Client: The surface we want to bind is crowded with positive charge, yet it has acidic residues set among the arginines and lysines, and small polar residues in between. A binder needs acids in the right places, but it also has to fit closely. The target is a LysR family transcriptional regulator from Bacteria, and the sequence may be only one domain of it.
Target sequence: MDNGDGHWENGVADLTDLNAFLQVARSQGFRQAARESGISSSALSDAVKRLEDQLGVRLFNRTTRSVLMTDAGRLLLERTAPAFAEVASALNEVKSSRGRTSG
The binder is a nanobody, numbered straight along the chain.
Starting nanobody: QVQLQESGGGLVQAGGSLRLSCATSTHIFRFDYMAWFRQAPGKEREFVAVLATREGSTDYANSVKNRFTISRDNAKNTVYLQMNSLKPEDTAVYYCAAESGSDIVTDPEDYDNWGQGTQVTVSS

Backbone model:
Amino acid sequence: MDNGDGHWENGVADLTDLNAFLQVARSQGFRQAARESGISSSALSDAVKRLEDQLGVRLFNRTTRSVLMTDAGRLLLERTAPAFAEVASALNEVKSSRGRTSG
Amino acid sequence: QVQLQESGGGLVQAGGSLRLSCATSTHIFRFDYMAWFRQAPGKEREFVAVLATREGSTDYANSVKNRFTISRDNAKNTVYLQMNSLKPEDTAVYYCAAESGSDIVTDPEDYDNWGQGTQVTVSS
């Protein structure tokens, strides 16, 4: 399962690529996600395309009129966003405990 | 590192036709969108046509709708602009552009990859 350095080698996807998907999904667009994250639109698109290739499904349909999430994209967002939120919460709890060093 | 090369421009009489080609140094699915823009002397670069490379949908500026057609040949990594019923106001340098991650496919500032352009001159 785990091959050493915390990669998802026995899982489906690179965590960096999943994070790019989540940023695009939350911002409802690659340009907006790029502005909010500081990651270029091209890099976000490449990461999402790698994730789609690895999963064997489209997560977005990119037409000339819209970029819309597919059913697979919505499922992925719904299942992974709470987990990322819990990780963020845990990190914040650790940071708050440092600020409350008992004397 | 990606190169786009337009060809097919030239001088044509009003009412005539031309087909522009845009060859890429990579397969077209590397990009999410490929588009044609044009720039007349003293004017800003303006949108002409766009193709969503994987979905296959297209869109056109109102001024060229029903006269111009964007298409592709995936095996040749080439996108085309068929221009029919040409008018003197179509005179411009035509540019091929490509981008991944664009949300405003008609805005030239959304495109990072550009060809050098090909001149189209329509005489009256």

Consultant: Both the complexes and the binding outcomes discussed here are computed from models, not measured, so whether any design really binds is unknown. On the target, R31, K49, R58, R62 and R65 supply positive charge, D46, E52 and D53 are acidic, and S41, S42, S45, T63 and T64 are small and polar. Three binder loops face them: CDR1 around D32, CDR2 from V50 to D59, and CDR3 from about E99 to D112. The starting design is the first reference. A candidate's replacements are carried forward only if it becomes the new reference.

Client: The first candidate combines A52L and D59Y in CDR2 with D103E in CDR3. What is at stake?

Consultant: A52 packs against target T63, and D59 forms a salt bridge with target R65. D103 lies against target G29, F30 and R31, and its side chain hydrogen-bonds to the backbone of F30 and R31. The candidate is predicted to diminish binding sharply, so the reference stays. The model gives no reliable placement for the new side chains. One inference is that D59Y hurts by removing the charge that meets R65, but the three replacements are not separated.

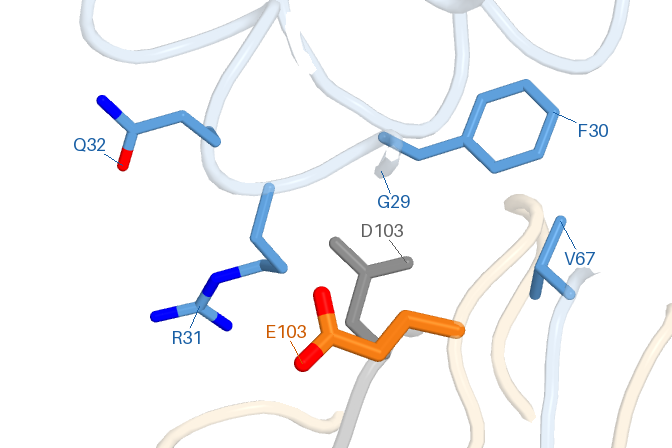
Close-up of D103E laid onto the earlier design's pose, with the old side chain gray, the new one orange, and target residues including G29, F30 and R31 blue. These views use one predicted model apiece and draw its polar contacts as dashes; the text counts only contacts that most of the models share.

Client: From the same starting design, take V105P and D110E, both in CDR3. V105 packs on target T64, while D110 packs on target R31 and forms a salt bridge with it.

Consultant: This pair is predicted to boost binding and becomes the reference, so P105 and E110 carry forward. P105 touches target R65 as well as T64. E110 still packs on R31, now with a hydrogen bond from its own backbone. Elsewhere, Y33 gains packing on target R62 and T63, while A52 and E55 lose theirs on T63. Broader nonpolar contact from P105 may help, though neither replacement can be credited alone.

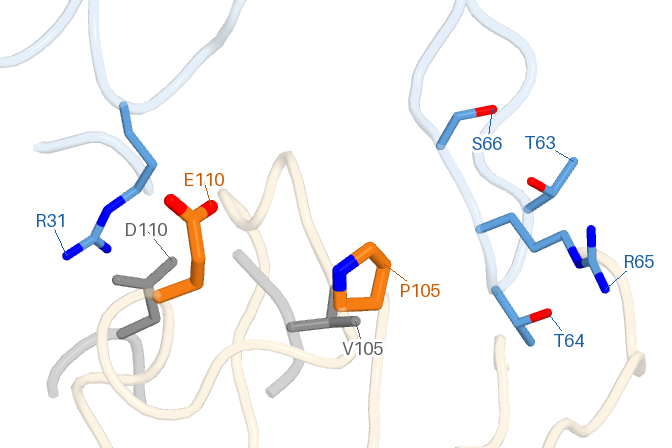
Close-up of V105P and D110E near target R31, T63, T64, R65 and S66.

Client: Now F29V in CDR1 with D103E. F29 makes only slight contact with target K49, and D103 still bonds to the backbone of F30 and R31.

Consultant: Against the new reference, this candidate is expected to be a weaker binder, and neither replacement is kept. V29 touches K49 as lightly as F29 did. E103 keeps its packing on target G29 and F30 but bonds only to the backbone of F30. Binder E110 and D112 also lose polar links to target R31. A looser hold on that arginine is a plausible cause.

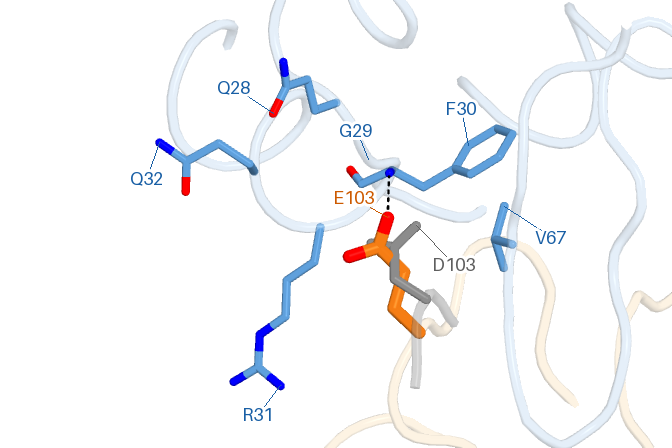
Close-up of D103E near target G29, F30, R31 and V67.

Client: Suppose D103E is paired with R30D instead. R30, in CDR1, forms a salt bridge with target D46.

Consultant: The pair is computed to be strongly unfavorable, and the reference is unchanged. D30 gives up the salt bridge, though its backbone hydrogen-bonds to target K49. E103 keeps its packing on G29 but not on F30, and bonds to the backbone of F30 alone. A52 and E55 regain packing on target T63. These mixed changes do not clearly explain so large a drop.

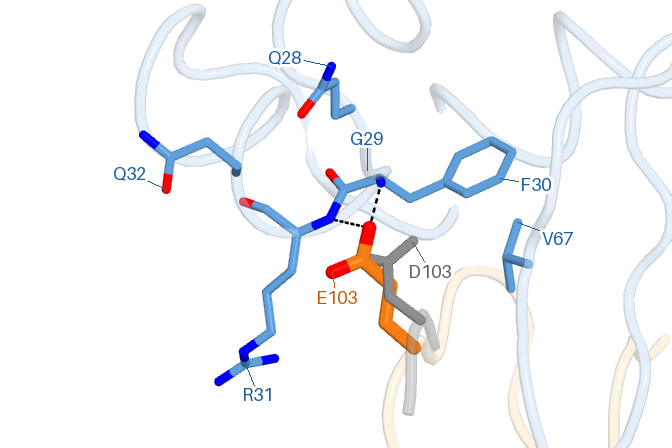
Close-up of D103E near target G29, F30, R31 and V67.

Client: The next candidate has V50T and S57D in CDR2 and S102Y in CDR3. V50 packs on target T64, S57 only grazes T64, and S102 sits lightly against target V67.

Consultant: Binding is predicted to diminish greatly, so all three are dropped. That comes despite new contacts: D57 packs on target T63 and T64 and hydrogen-bonds to T64, T50 still packs there, and Y102 reaches target S41. Meanwhile E110 and D112 lose polar links to target R31. The bulk of tyrosine may disturb CDR3, but this candidate cannot isolate that effect.

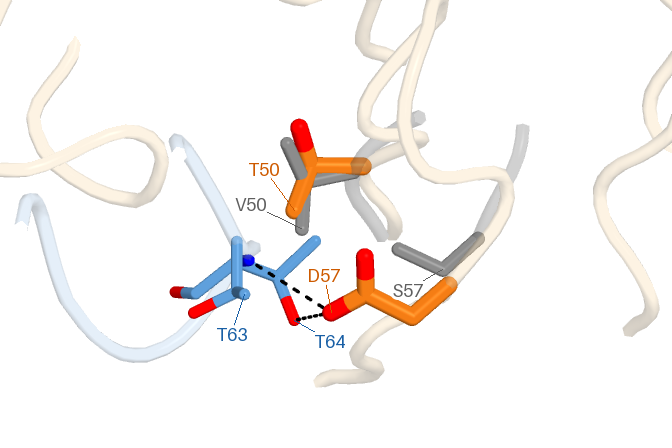
Close-up of V50T and S57D near target T63 and T64.

Client: What about D59H, G101T and E110W? D59 packs on target T64 and pairs with R65. G101 lies close to target F30, R31, S41, S42 and S45, and E110 packs on R31.

Consultant: This one is expected to be a much weaker binder, and the reference holds. No dependable pose emerges for the three new residues. The likeliest general reason is charge, since two of the replacements remove acids that sit beside target arginines. G101T also adds bulk where glycine has none.

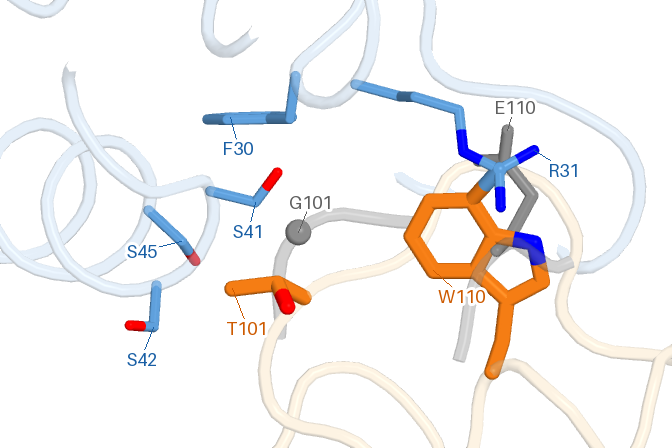
Close-up of G101T and E110W near target F30, R31, S41, S42 and S45.

Client: Consider F29V, R30D and D103E together, which joins replacements from two earlier candidates.

Consultant: F29 touches target K49 lightly, R30 pairs with target D46, and D103 holds the backbone of F30 and R31. The trio is computed to be unfavorable and is not adopted, although the loss is smaller than for R30D and D103E without F29V. D30 again makes a backbone hydrogen bond to K49, while E103 shifts its packing to R31 and bonds to that residue's backbone. D59 loses its salt bridge with target R65, which may account for part of the deficit.

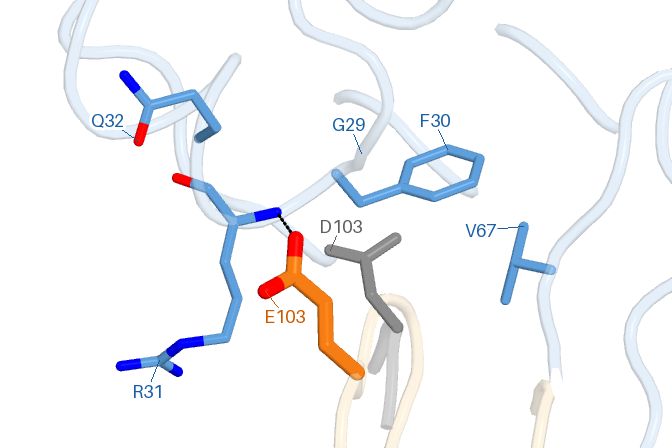
Close-up of D103E near target G29, F30, R31 and V67.

Client: Next come R30S and D32H in CDR1 with D112E in CDR3. R30 pairs with target D46 and D112 with target R31. D32 seems the busiest: it hydrogen-bonds to target S45 and forms salt bridges with K49 and R62.

Consultant: The candidate is predicted to diminish binding, and the reference remains. H32 keeps contact with R62 but loses S45 and K49. S30 merely brushes K49, and E112 sits lightly by target S42, away from R31. The simplest inference is that histidine cannot supply the firm negative charge that D32 offers to two basic residues.

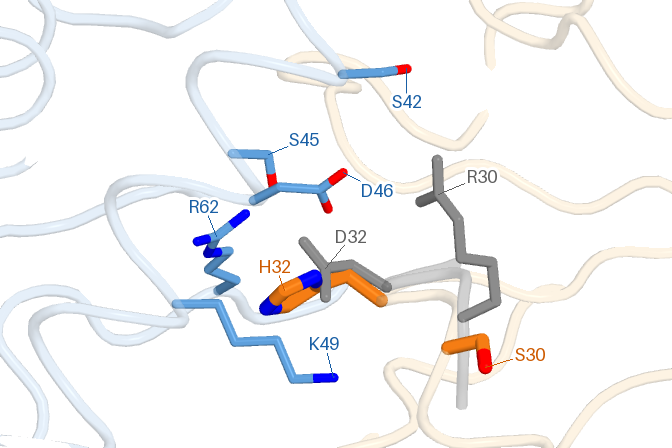
Close-up of R30S and D32H near target S45, D46, K49 and R62.

Client: Then A52Y with G101K. Both old residues are tiny: A52 lies lightly against target R62, T63 and T64, and G101 against target F30, R31 and the nearby serines.

Consultant: Together they are expected to make a far weaker binder, so neither is retained. The model cannot place either new side chain with confidence. Size is the probable problem, as both positions lie close to the target and both replacements are large. Lysine also brings positive charge near R31.

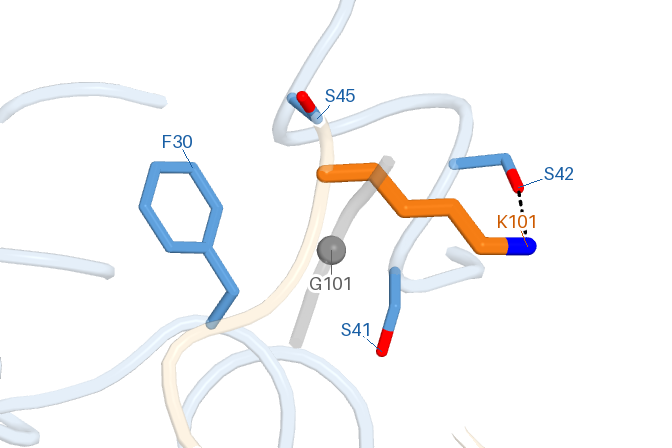
Close-up of G101K near target F30, S41, S42 and S45.

Client: Try D32Q with S57T. Glutamine can still hydrogen-bond, and threonine is a small step from serine.

Consultant: D32 holds target S45, K49 and R62, while S57 hardly touches T64. The pair is computed to be unfavorable, leaving the reference in place. Q32 packs on R62 and hydrogen-bonds to it, but loses S45 and K49. T57 packs on target T63 and bonds to the backbone of T64. Since Q32 is neutral, the lost salt bridges are a reasonable explanation, with the effect of S57T unresolved.

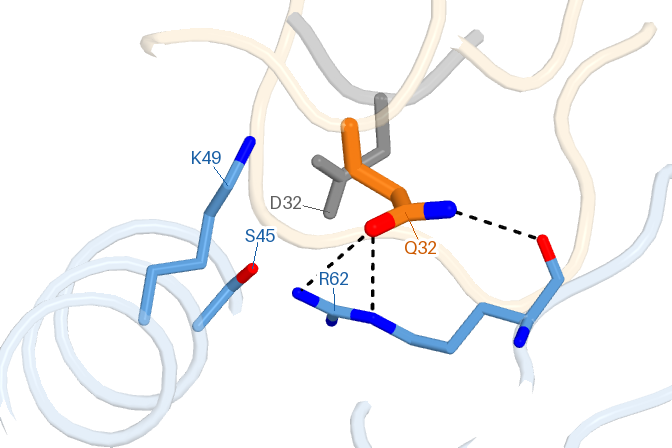
Close-up of D32Q near target S45, K49 and R62.

Client: The next set is R54K, S57N and G101D. R54 packs on target K49 and R58 and forms a salt bridge with target E52, though it also sits near the like charges of R58 and R62.

Consultant: Binding is predicted to fall steeply, and the set is rejected. None of the new side chains has a trustworthy position. Lysine keeps the positive charge of R54, so charge at that position does not explain the loss. A side chain at G101, close to several target residues, may be harder to fit, but the blame cannot be assigned.

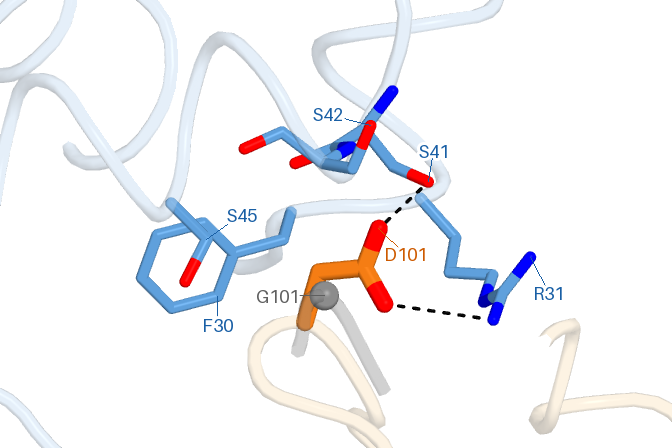
Close-up of G101D near target F30, R31, S41, S42 and S45.

Client: How about R54P, E55S and P105V? The last restores the starting valine where P105 packs on target T64 and R65. E55 only skims target N61 and R62.

Consultant: This candidate is computed to be highly unfavorable, so R54, E55 and P105 all stay. The modelled pose is too uncertain to read new contacts from. A fair inference is that proline, having no charge, cannot replace the salt bridge from R54 to target E52.

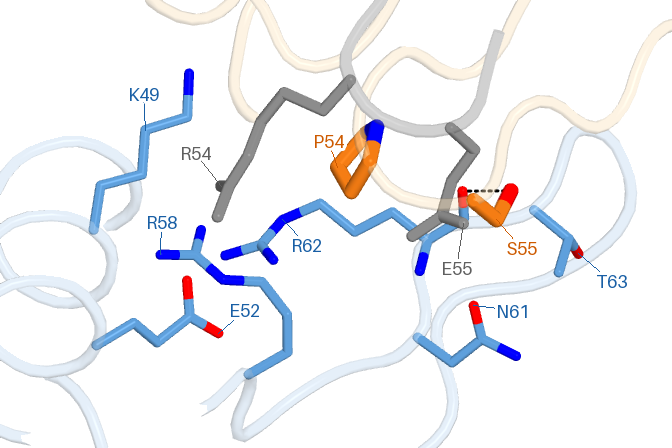
Close-up of R54P and E55S near target K49, E52, R58, R62 and T63.

Client: Now Y33S in CDR1 with D103E. Y33 packs on target R62 and T63, and its side chain hydrogen-bonds to the backbone of both.

Consultant: The pair is expected to be a much weaker binder, and the reference survives. S33 has no steady contact with the target. E103 gains a salt bridge with R31 and packs on target R65 and S66, but V50 and P105 lose their packing on T64. Serine is probably too small to fill the space of the tyrosine ring.

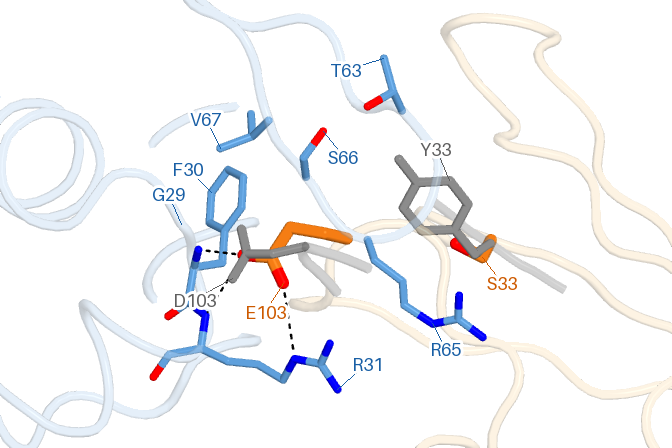
Close-up of Y33S and D103E near target F30, R31, T63, R65 and S66.

Client: E109D and E110V change neighbors in CDR3. E109 lightly touches target R31, and E110 packs on it with a backbone hydrogen bond.

Consultant: Predicted binding is diminished, and both glutamates remain. D109 no longer touches the target, and V110 only brushes R31. D112 also loses its salt bridge with R31, while A52 and E55 gain some packing elsewhere. Valine offers no charge to the arginine, which plausibly matters here.

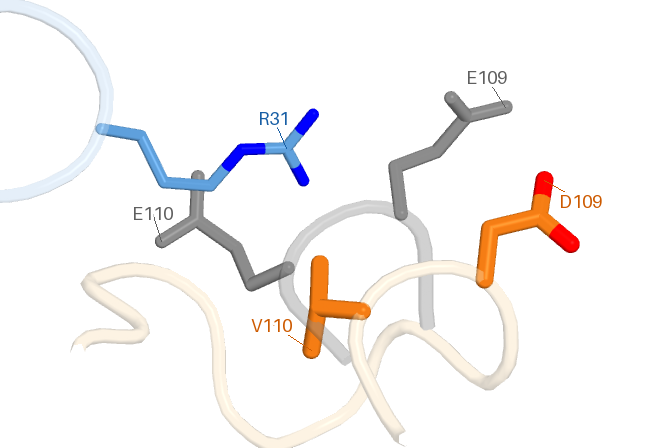
Close-up of E109D and E110V near target R31.

Client: Return to R30D and D103E, this time adding E99V. E99 sits in CDR3, lightly touching target R31, S41 and S42.

Consultant: The trio is predicted to boost binding and becomes the reference, carrying D30, V99 and E103 forward. E103 keeps its bonds to the backbone of F30 and R31 and adds packing on target V67. A52 and E55 pack on T63, and S57 bonds to the backbone of T64. Without E99V, the other two are computed to be strongly unfavorable, so E99V makes the difference in this setting. V99 itself has no steady target contact, so direct contacts do not explain how.

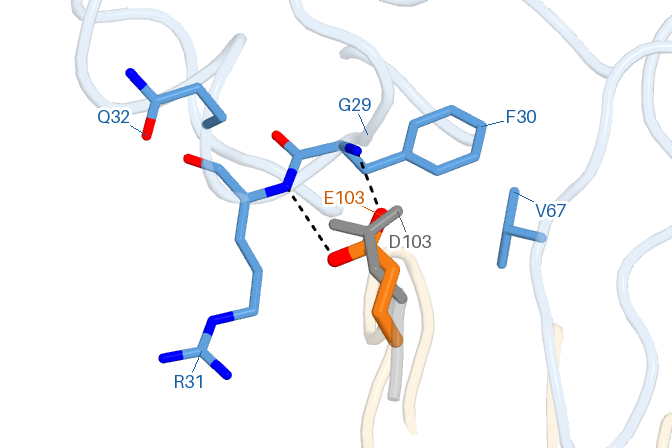
Close-up of D103E near target G29, F30, R31 and V67.

Client: On that reference, try Y33F with S100V. Y33 packs on target T63 and bonds to its backbone, and S100, in CDR3, packs on target S42.

Consultant: Despite the modest changes, the candidate is expected to be a far weaker binder and is set aside. F33 packs on T63 and T64, and V100 still packs on S42. What disappears is the hydrogen bond from Y33, because phenylalanine lacks the hydroxyl. That is a likely contributor, though S100V may add to the loss.

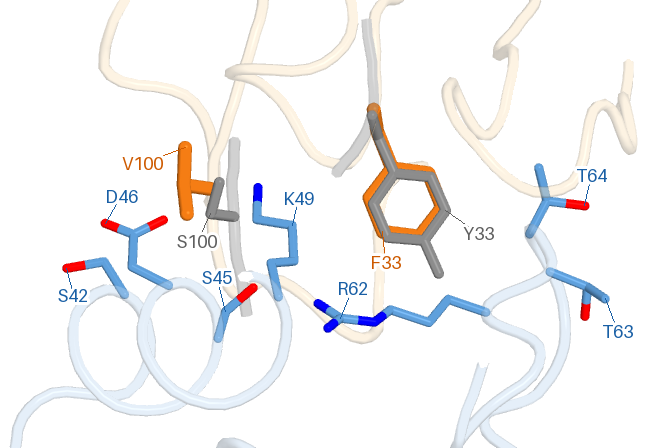
Close-up of Y33F and S100V near target S42, R62, T63 and T64.

Client: F31Y in CDR1 and G101P in CDR3 come next. F31 barely reaches target K49, while the backbone of G101 hydrogen-bonds to target S41.

Consultant: They are computed to be unfavorable, and the reference does not move. Y31 contacts K49 no more than F31 did. P101 packs on target F30, S41 and S45, but the bond to S41 is gone. So are the bond from D32 to target S45 and the salt bridge from R54 to target D53. The added packing probably does not repay those polar losses.

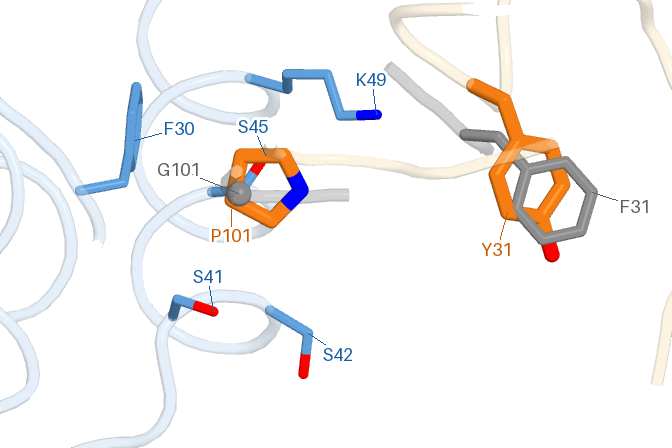
Close-up of F31Y and G101P near target F30, S41, S45 and K49.

Client: Then D32N, nearly the same size as aspartate, with S100L. D32 still holds target S45, K49 and R62, and S100 packs on S42.

Consultant: Binding is predicted to diminish severely, so D32 and S100 stay. Neither new residue has a dependable placement. Asparagine is neutral and cannot form the salt bridges to K49 and R62, which is a sound partial reason. Leucine's extra bulk beside S42 may also count.

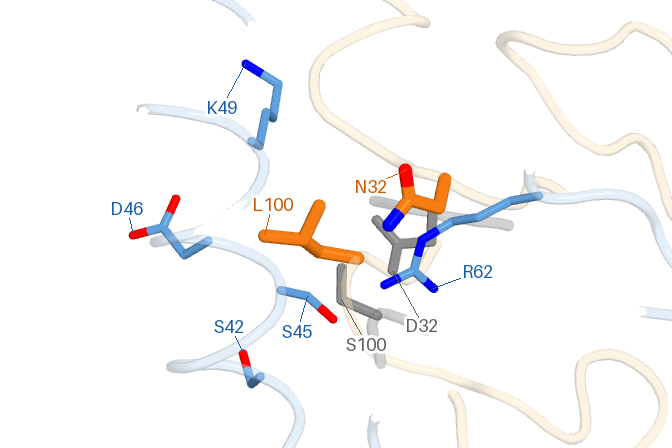
Close-up of D32N and S100L near target S42, S45, K49 and R62.

Client: F29V returns, now with T106K in CDR3. F29 has a backbone hydrogen bond to target K49, and T106 has no steady target contact.

Consultant: This candidate is computed to be favorable and becomes the reference, with V29 and K106 kept. V29 only brushes K49, and K106 only brushes target T64. E110 regains a backbone hydrogen bond to target R31, while R54 loses its salt bridge with target E52. The contacts offer no clear reason for the gain, and the two replacements are not separated.

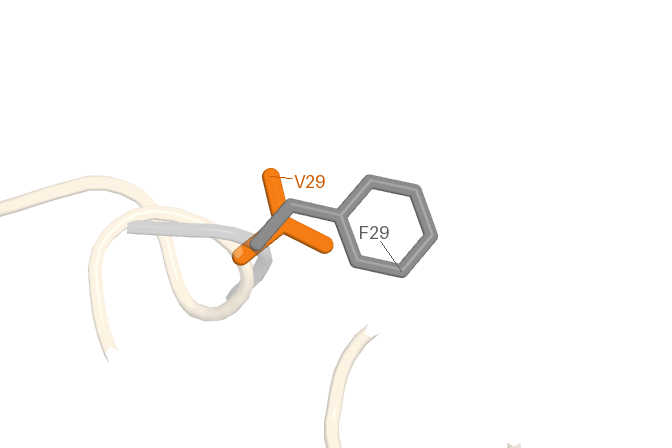
Close-up of F29V, with no target residue close enough to be drawn.

Client: Which design is best overall, and what does it carry?

Consultant: The current reference is the overall best, and it is predicted to bind far more strongly than the starting design. It carries F29V, R30D, E99V, D103E, V105P, T106K and D110E, and its modelled interface is confident.
Best design: QVQLQESGGGLVQAGGSLRLSCATSTHIVDFDYMAWFRQAPGKEREFVAVLATREGSTDYANSVKNRFTISRDNAKNTVYLQMNSLKPEDTAVYYCAAVSGSEIPKDPEEYDNWGQGTQVTVSS

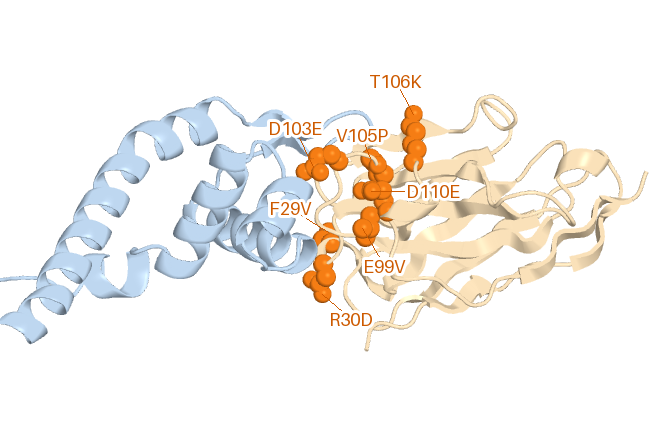
The whole final complex, with the target pale blue, the binder pale orange, and the side chains that differ from the start shown as orange spheres.

Client: So what does this target want from a binder?

Consultant: The predictions favor an acid at position 32 above all. D32 reaches target S45, K49 and R62, and histidine, glutamine and asparagine all appear in weaker candidates, each with companions. Next to it, they favor tyrosine at 33, which combines an aromatic ring with a hydrogen bond to the backbone of T63. Serine loses the contact, and phenylalanine loses the bond.

Client: And in CDR2?

Consultant: Keep V50 and a small residue at 52 against T64 and T63, since leucine and tyrosine at 52 both accompany large predicted losses. Keep R54, which pairs with target D53 in the final model; lysine and proline both fare badly in combination. S57 bonds to the backbone of T64, and its aspartate, threonine and asparagine versions all sit in weaker candidates. An acid at 59 also looks prudent, though its evidence comes only from grouped replacements.

Client: What about CDR3?

Consultant: The predictions favor small residues at 100 and 101, near target S42 and S41. Every larger side chain tried there belongs to a weaker candidate, though never alone. Acids suit the area around target R31: E110 bonds to it and forms a salt bridge, while tryptophan and valine at 110 do poorly. E103 packs on G29, F30 and V67, but D103E succeeds only alongside R30D and E99V, so it is no general remedy. P105 offers compact packing on T64.

Client: What should a designer avoid?

Consultant: Avoid neutralizing the acids that face the target's arginines and lysine, and avoid bulk at 52, 100 and 101. Do not judge a replacement by its own contacts alone, either: E99V touches nothing on the target, yet it reverses the predicted outcome of the pair it joins.